The starting design was a nanobody directed at a CdiI immunity protein domain-containing protein from Gammaproteobacteria. All structures and binding outcomes described here were computed, and none was measured. Residues are numbered sequentially along each chain, not by an antibody scheme.

Target: MTEMKLKYPESEVDFDVSPAYFIGGFDVYDREETLEVHLNTFDPNNEDEFKKIFEECFFNTRKIDALTVDHKVELVRVLKSALDKSDYDFNKILLDDHDECFYMPSEWNIVDPRCFFENIYSLINKRWK

Starting nanobody: QVQLVESGGGLVQAGGSLRLSCAASGRTFFGLPMGWFRQAPGKEREFVAVVRNFRGITDYAHSVKGRFTISRDNAKNTVYLQMNSLKPEDTAVYYCAVTAGYGGNYRALYWGQGTQVTVSS

This is the structural model for those sequences.
Amino acid sequence: MTEMKLKYPESEVDFDVSPAYFIGGFDVYDREETLEVHLNTFDPNNEDEFKKIFEECFFNTRKIDALTVDHKVELVRVLKSALDKSDYDFNKILLDDHDECFYMPSEWNIVDPRCFFENIYSLINKRWK
Amino acid sequence: QVQLVESGGGLVQAGGSLRLSCAASGRTFFGLPMGWFRQAPGKEREFVAVVRNFRGITDYAHSVKGRFTISRDNAKNTVYLQMNSLKPEDTAVYYCAVTAGYGGNYRALYWGQGTQVTVSS
């Protein structure tokens, strides 16, 4: 019997994730008149404002509620691994991707992409400890 | 709306020490690195040191490594630069900054007013 890879909750799909997992809730594709209008009222560089929208768009979602302890451990590991690499390109993750239909809110100016993910790492460790 | 106030500059003999402080107030950016730059007369402003909020990771200009130590007190929202074994070439106006960047490519987003450090021979 081979060692089982971690799967998505109630799924046969491997849980192969990257730091991009943490920003899926900010994708405004096909939601420009609803989600984007809302998210554009927040400054992602401001501590209180970002904590509020990350709580809303990540922590308090059905997707995250379905995760087991093992999934949360894996997510922390994945983000830590990327942050430990001095040459990991966090800006690339934040770019619009027309081929995959991924778009960050148009008024967001993330001044330091690496810092943005360092902040996420701090929040997930505080929340999931 | 960020205000950065430096203190601790002055005149010191070569080989001496000084400790600079930078108090930050107003609305601050989430987790952004803070650091120090300096500008000698007739020269461009240059990076000196930075400390990241993330794990307290520090980075230094080659010219000051081993002599200067940056630290951060988040409870006081204050950044410190301990400068030891000072040399006349360390004479400059030292600026506190809120920064962005990584791996020796730091840029300042906001500056303090500067504090003069003069190292006599």

The nanobody sat across a largely helical surface. In CDR1, F30 lay among target E47, F50, N119 and L123. In CDR2, R52 formed salt bridges with target D112 and E118, while F54 rested against target L83, E118 and Y121. CDR3 covered the target loop bearing V111 and D112. Each candidate was made from, and compared with, the baseline, meaning the best design so far.

The first candidate, G31→H + L32→Q, altered a glycine that grazed target C115 and N119 and a leucine lying against target V111 and C115. It underperformed severely in silico, and no reliable pose emerged. Crowding at 31 or lost hydrophobic contact at 32 could have been responsible.

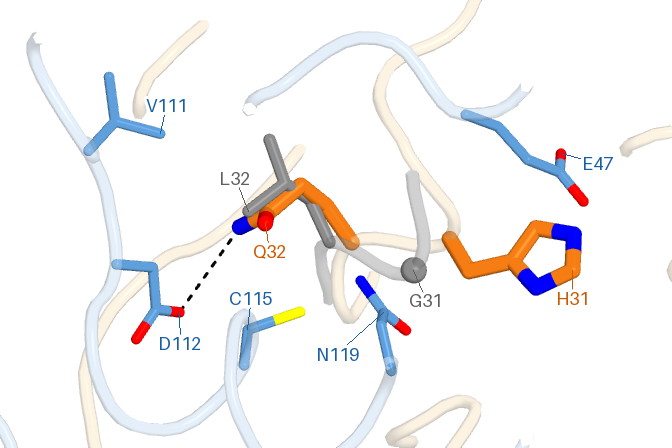
G31→H + L32→Q near target V111, C115 and N119, with old side chains gray, new ones orange and target residues blue. Throughout, dashed lines are the polar contacts of just the one model drawn; the text follows the consensus of the predictions, so the two can differ.

N53→W replaced a CDR2 residue with no persistent target contact. Predicted binding was greatly reduced. The complex could not be placed with confidence, so contacts offered no explanation.

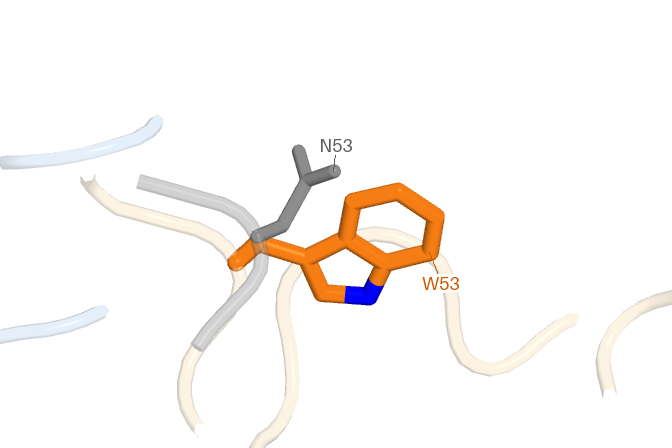
N53→W, with no target residue near enough to be drawn.

R55→E reversed the charge of an arginine that paired with target D84 but lay close to the positive target K80. The modelled interaction got stronger, and this became the baseline. E55 now bridged to K80 while sitting near the like-charged D84. Since one attraction and one repulsion remained, pairing with the lysine was apparently the better arrangement.

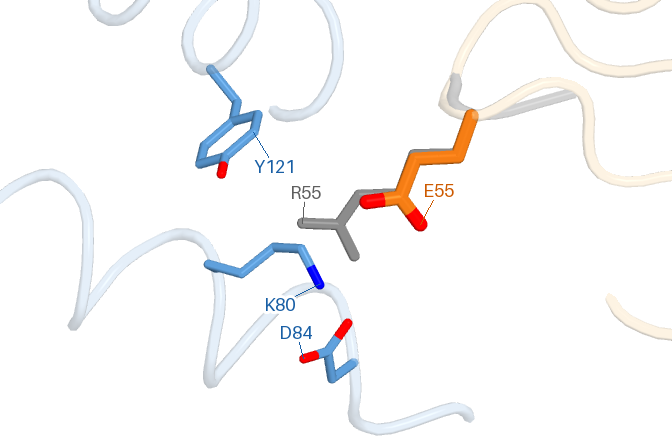
R55→E beside target K80, D84 and Y121.

F54→Y + G101→F changed a ring touching target K80, L83, E118 and Y121 and a CDR3 glycine whose backbone hydrogen-bonded to target D112. The pair outperformed the baseline in silico and was carried forward. Y54 gave up K80 but hydrogen-bonded to target D84, and F101 kept the backbone bond. Binder R52, A100 and Y102 gained contacts with target R114, V111 and P113, respectively, and E55 no longer lay close to D84. Either swap could have supplied the benefit.

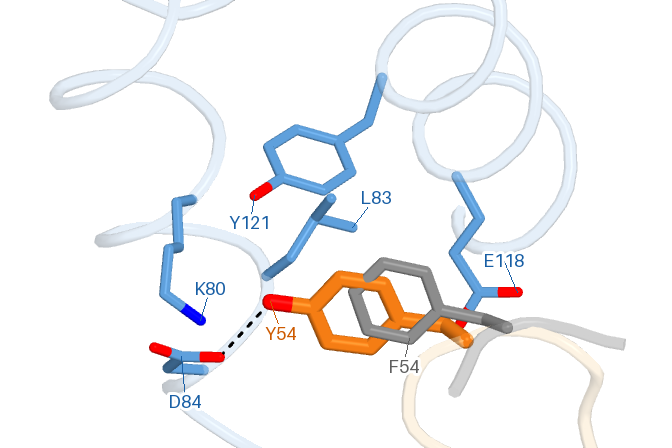
F54→Y among target K80, L83, D84, E118 and Y121.

In F30→P + G31→L, the glycine had only brushed the target, whereas the phenylalanine had occupied the E47/F50/N119/L123 patch and made backbone hydrogen bonds to target N45 and N119. This candidate was expected to be a weaker binder. P30 held no lasting contact, although L31 reached target E47 and N119. Proline lacks both the aromatic ring and a backbone NH, a plausible cost here.

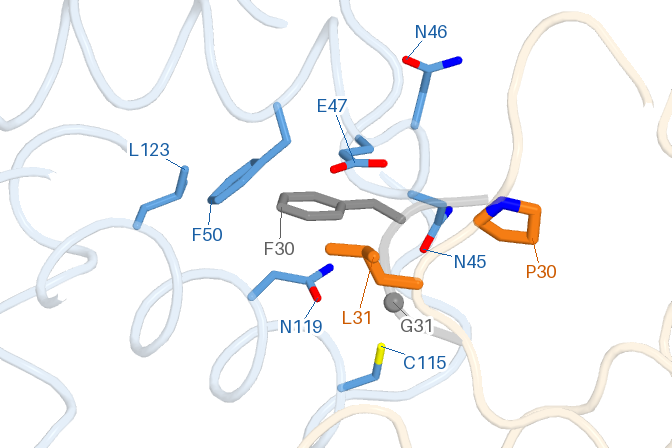
F30→P + G31→L near target N45, E47, F50, N119 and L123.

R27→L + Y54→D removed an arginine bonded to target N46 and D48, together with the ring against target L83, E118 and Y121. Predicted binding fell sharply, and no dependable pose was found. A short carboxylate between target D84 and E118 was a likely liability, though its effect was not isolated.

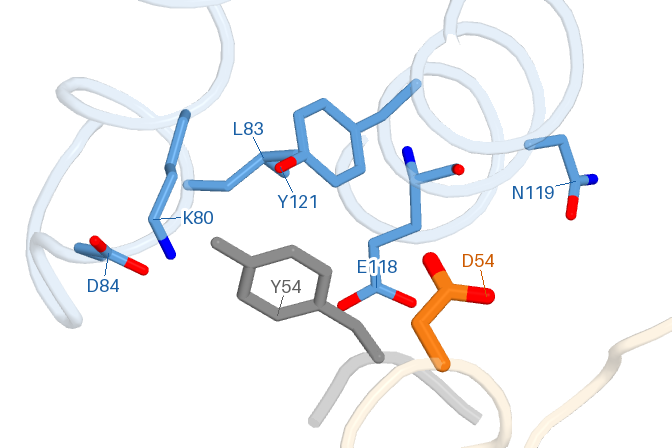
Y54→D near target L83, D84, E118 and Y121, with the variant overlaid on the earlier pose.

F30→L put an aliphatic side chain in place of the ring beside target F50 and L123. The modelled interaction became much weaker. L30 merely skimmed target E47 and made neither backbone bond, suggesting that hydrophobicity alone could not hold this part of CDR1 in place.

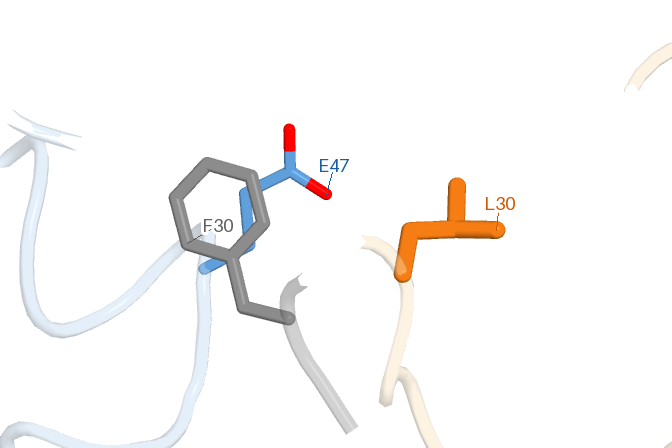
F30→L near target E47, with the old binder overlaid on the new pose.

N53→W was then tried on the current baseline, where the asparagine still had no steady partner. It underperformed in silico. This time W53 reached target S122, but the contacts did not account for the loss. Both results hinted that the CDR2 loop accommodates such bulk poorly.

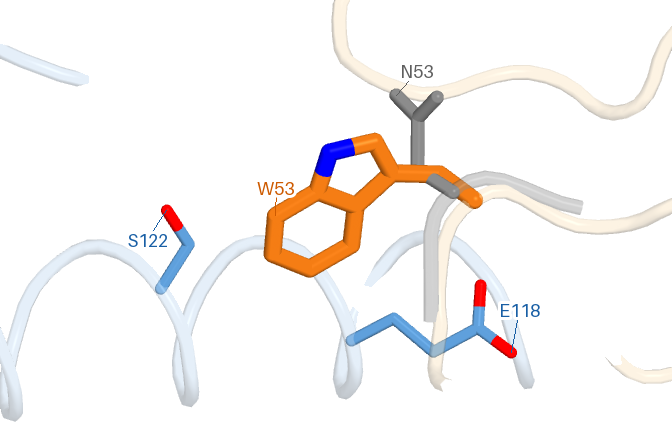
N53→W beside target E118 and S122.

P33→F exchanged a proline in marginal contact with target D112. The result was expected to be a far weaker binder. The pose shifted and F33 found no stable partner. Binder F30 lost target E47 and its bond to N119, while binder L32 lost target C115. The proline may have served mainly to shape CDR1.

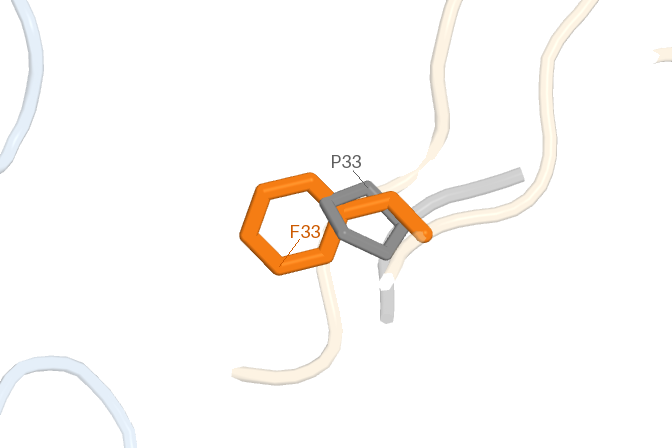
P33→F, with the old binder overlaid on the new pose and no target residue near enough to be drawn.

G31→H + Y102→I combined a swap at the glycine near target C115 and N119 with one at a tyrosine resting on target N91 and P113. Predicted binding was markedly reduced. H31 bonded to the backbone of target N45 and contacted E47 and C115, while I102 only grazed target V111. Binder F30 lost target E47, F50 and the N119 bond, so the histidine's new contacts may have come at its neighbour's expense.

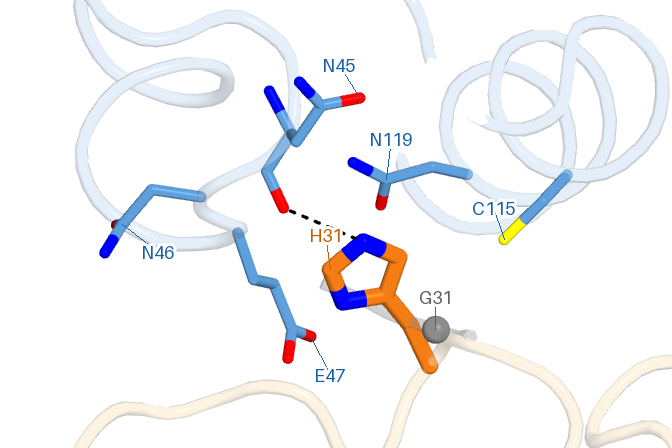
G31→H near target N45, E47, C115 and N119.

F30→M + L109→Y replaced the CDR1 ring beside target F50 and a CDR3 leucine touching target V111. The candidate underperformed by a wide margin in silico. Y109 retained V111, but M30 kept only a faint contact with target E47. The resemblance to F30→L pointed to the missing ring as the probable cause.

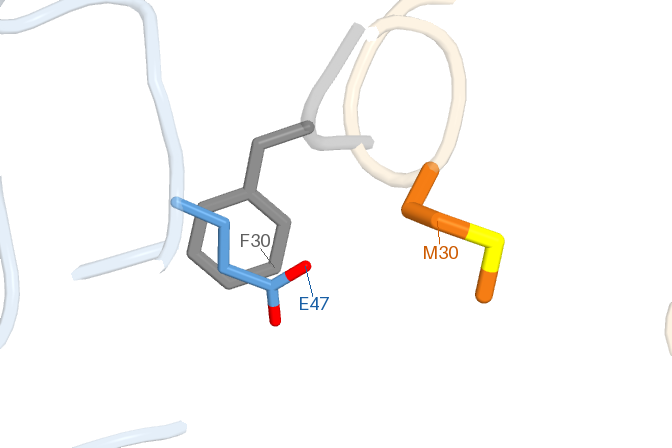
F30→M near target E47, with the old binder overlaid on the new pose.

A100→P + F101→M altered an alanine against target V111 and the residue whose backbone bound target D112. The modelled interaction got weaker. P100 touched both target residues, and M101 kept the bond and added target R114, but binder L109 lost V111. The added contacts may have been outweighed by a change in CDR3 shape.

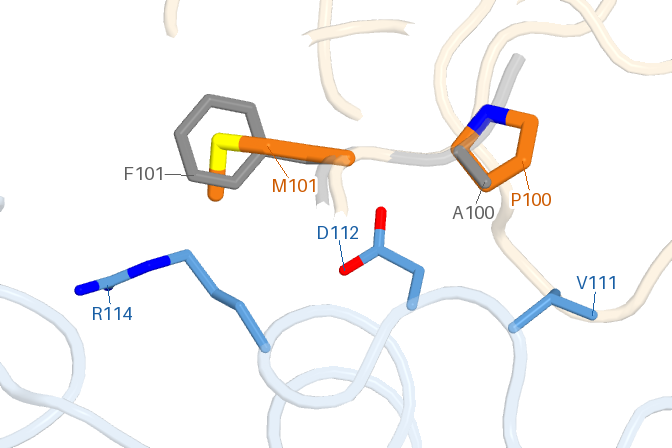
A100→P + F101→M beside target V111, D112 and R114.

Y102→N shortened the side chain lying on target N91 and P113. Predicted binding was essentially unchanged, and the baseline stood. N102 kept only P113, implying that the ring and its N91 contact contributed little.

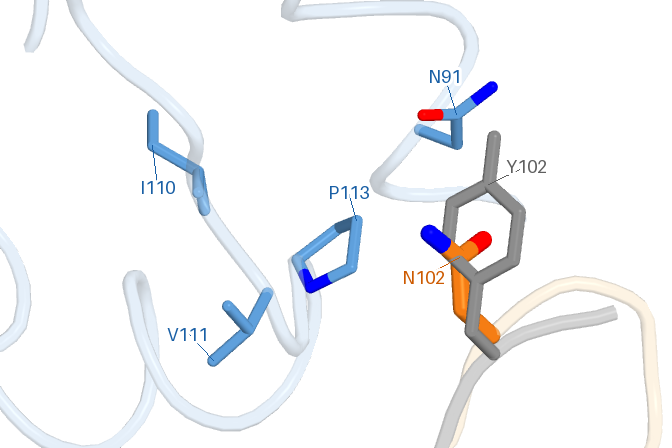
Y102→N near target N91, V111 and P113.

T28→L + Y54→F changed a threonine lightly touching target N45, N46 and E47 and removed the hydroxyl bonded to target D84. The candidate performed on a par with the baseline in silico and was not kept. L28 had no consistent contact, F54 regained target K80, and binder E55 again approached D84. The hydroxyl thus seemed dispensable, indirectly favoring G101→F as the source of the earlier gain.

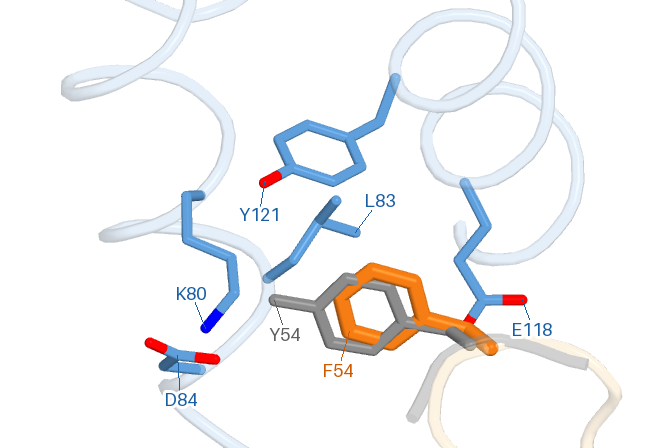
Y54→F among target K80, L83, D84, E118 and Y121.

G31→F placed a ring where glycine had just reached target C115 and N119. Predicted binding was reduced. F31 contacted N119, but binder F30 lost its bond to that residue and its contact with target F50. This single swap supported the inference that bulk at 31 displaces F30.

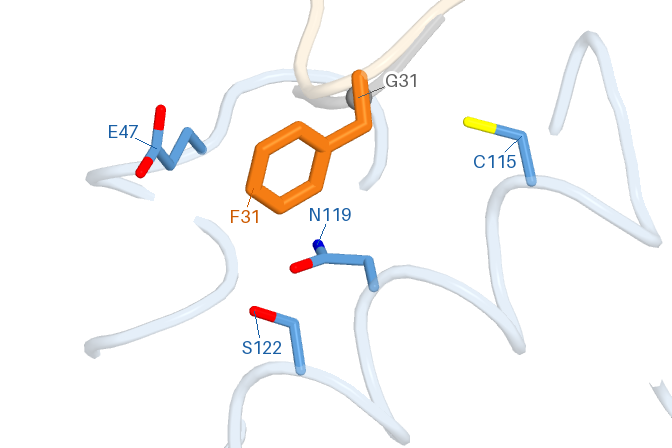
G31→F near target E47, C115, N119 and S122.

F29→Y + L32→W enlarged a residue grazing target N45 and the leucine against target V111 and C115. A much weaker binder was expected from the modelled complex. Y29 made no steady contact, and W32 traded V111 for N45. Binder F30 again lost target F50 and the N119 bond, and binder A100 lost V111, consistent with tryptophan crowding a space suited to leucine.

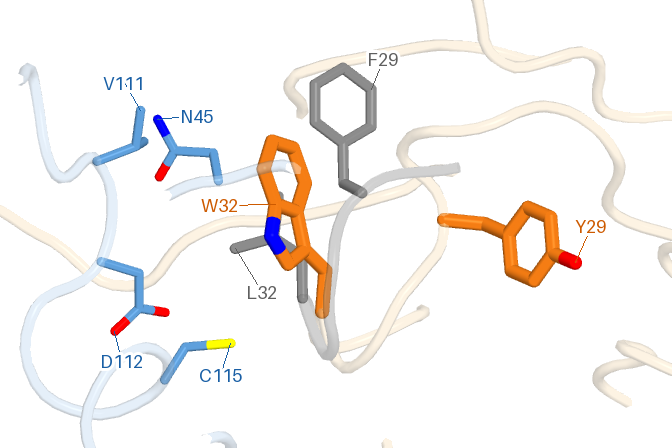
F29→Y + L32→W near target N45, V111, D112 and C115.

F30→W + R107→W changed the ring in the target E47/F50/N119/L123 patch and an arginine that by then scarcely touched target V111. The modelled interaction stayed about as strong, and the baseline was retained. W30 reproduced all the phenylalanine's contacts, including both backbone bonds, while W107 had no regular partner. The patch apparently accepted either aromatic ring.

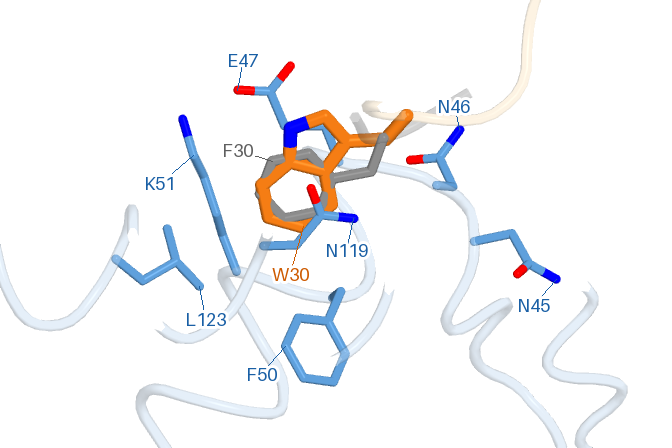
F30→W among target N45, E47, F50, N119 and L123.

R27→I + Y54→F removed the arginine's links to target N46 and D48 and the tyrosine's bond to target D84. Predicted binding was improved, and the candidate became the baseline. I27 held no steady contact, but binder T28 gained a backbone hydrogen bond with target E47, and binder F30 reached target K51. F54 recovered target K80, with E55 again near D84. Because Y54→F had earlier featured in a neutral pair, R27→I was the likelier contributor, perhaps by letting CDR1 settle closer, though it was never tested alone.

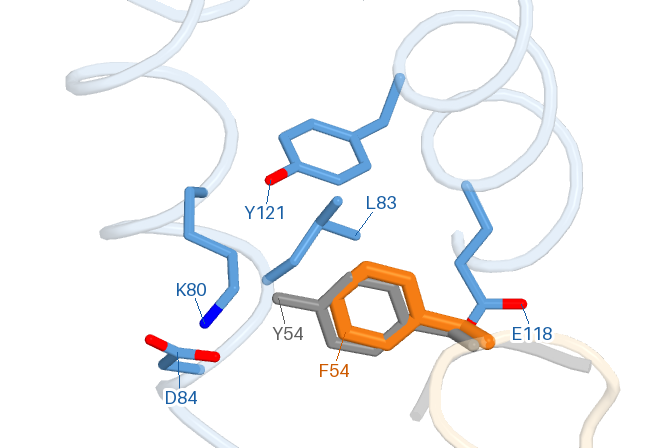
Y54→F beside target K80, L83, D84, E118 and Y121.

This design was the best overall. It differed from the start by R27→I + R55→E + G101→F, had a confidently modelled interface, and was expected to be a far stronger binder.

Final nanobody: QVQLVESGGGLVQAGGSLRLSCAASGITFFGLPMGWFRQAPGKEREFVAVVRNFEGITDYAHSVKGRFTISRDNAKNTVYLQMNSLKPEDTAVYYCAVTAFYGGNYRALYWGQGTQVTVSS

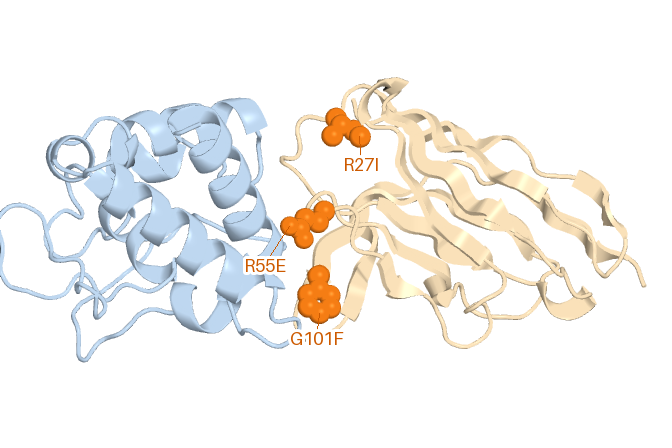
The final complex, with the target pale blue, the binder pale orange and side chains that differ from the start as orange spheres.

For this target, the predictions favored two aromatic anchors on the binder: phenylalanine or tryptophan at 30, beside target F50 and L123 with backbone bonds to N45 and N119, and phenylalanine or tyrosine at 54, against target L83, E118 and Y121. They preferred glutamate at 55, facing target K80. The best design also had isoleucine at 27, L32 against target V111 and C115, R52 bridging target D112 and E118, and phenylalanine at 101 with its backbone bound to D112. Position 102 tolerated asparagine.

The predictions disfavored non-aromatic residues at 30 and bulky replacements for G31, P33 or N53. On evidence from paired swaps only, they also argued against aspartate at 54 and glutamine or tryptophan at 32. New contacts that disturbed the anchor at 30 consistently accompanied weaker predicted binding.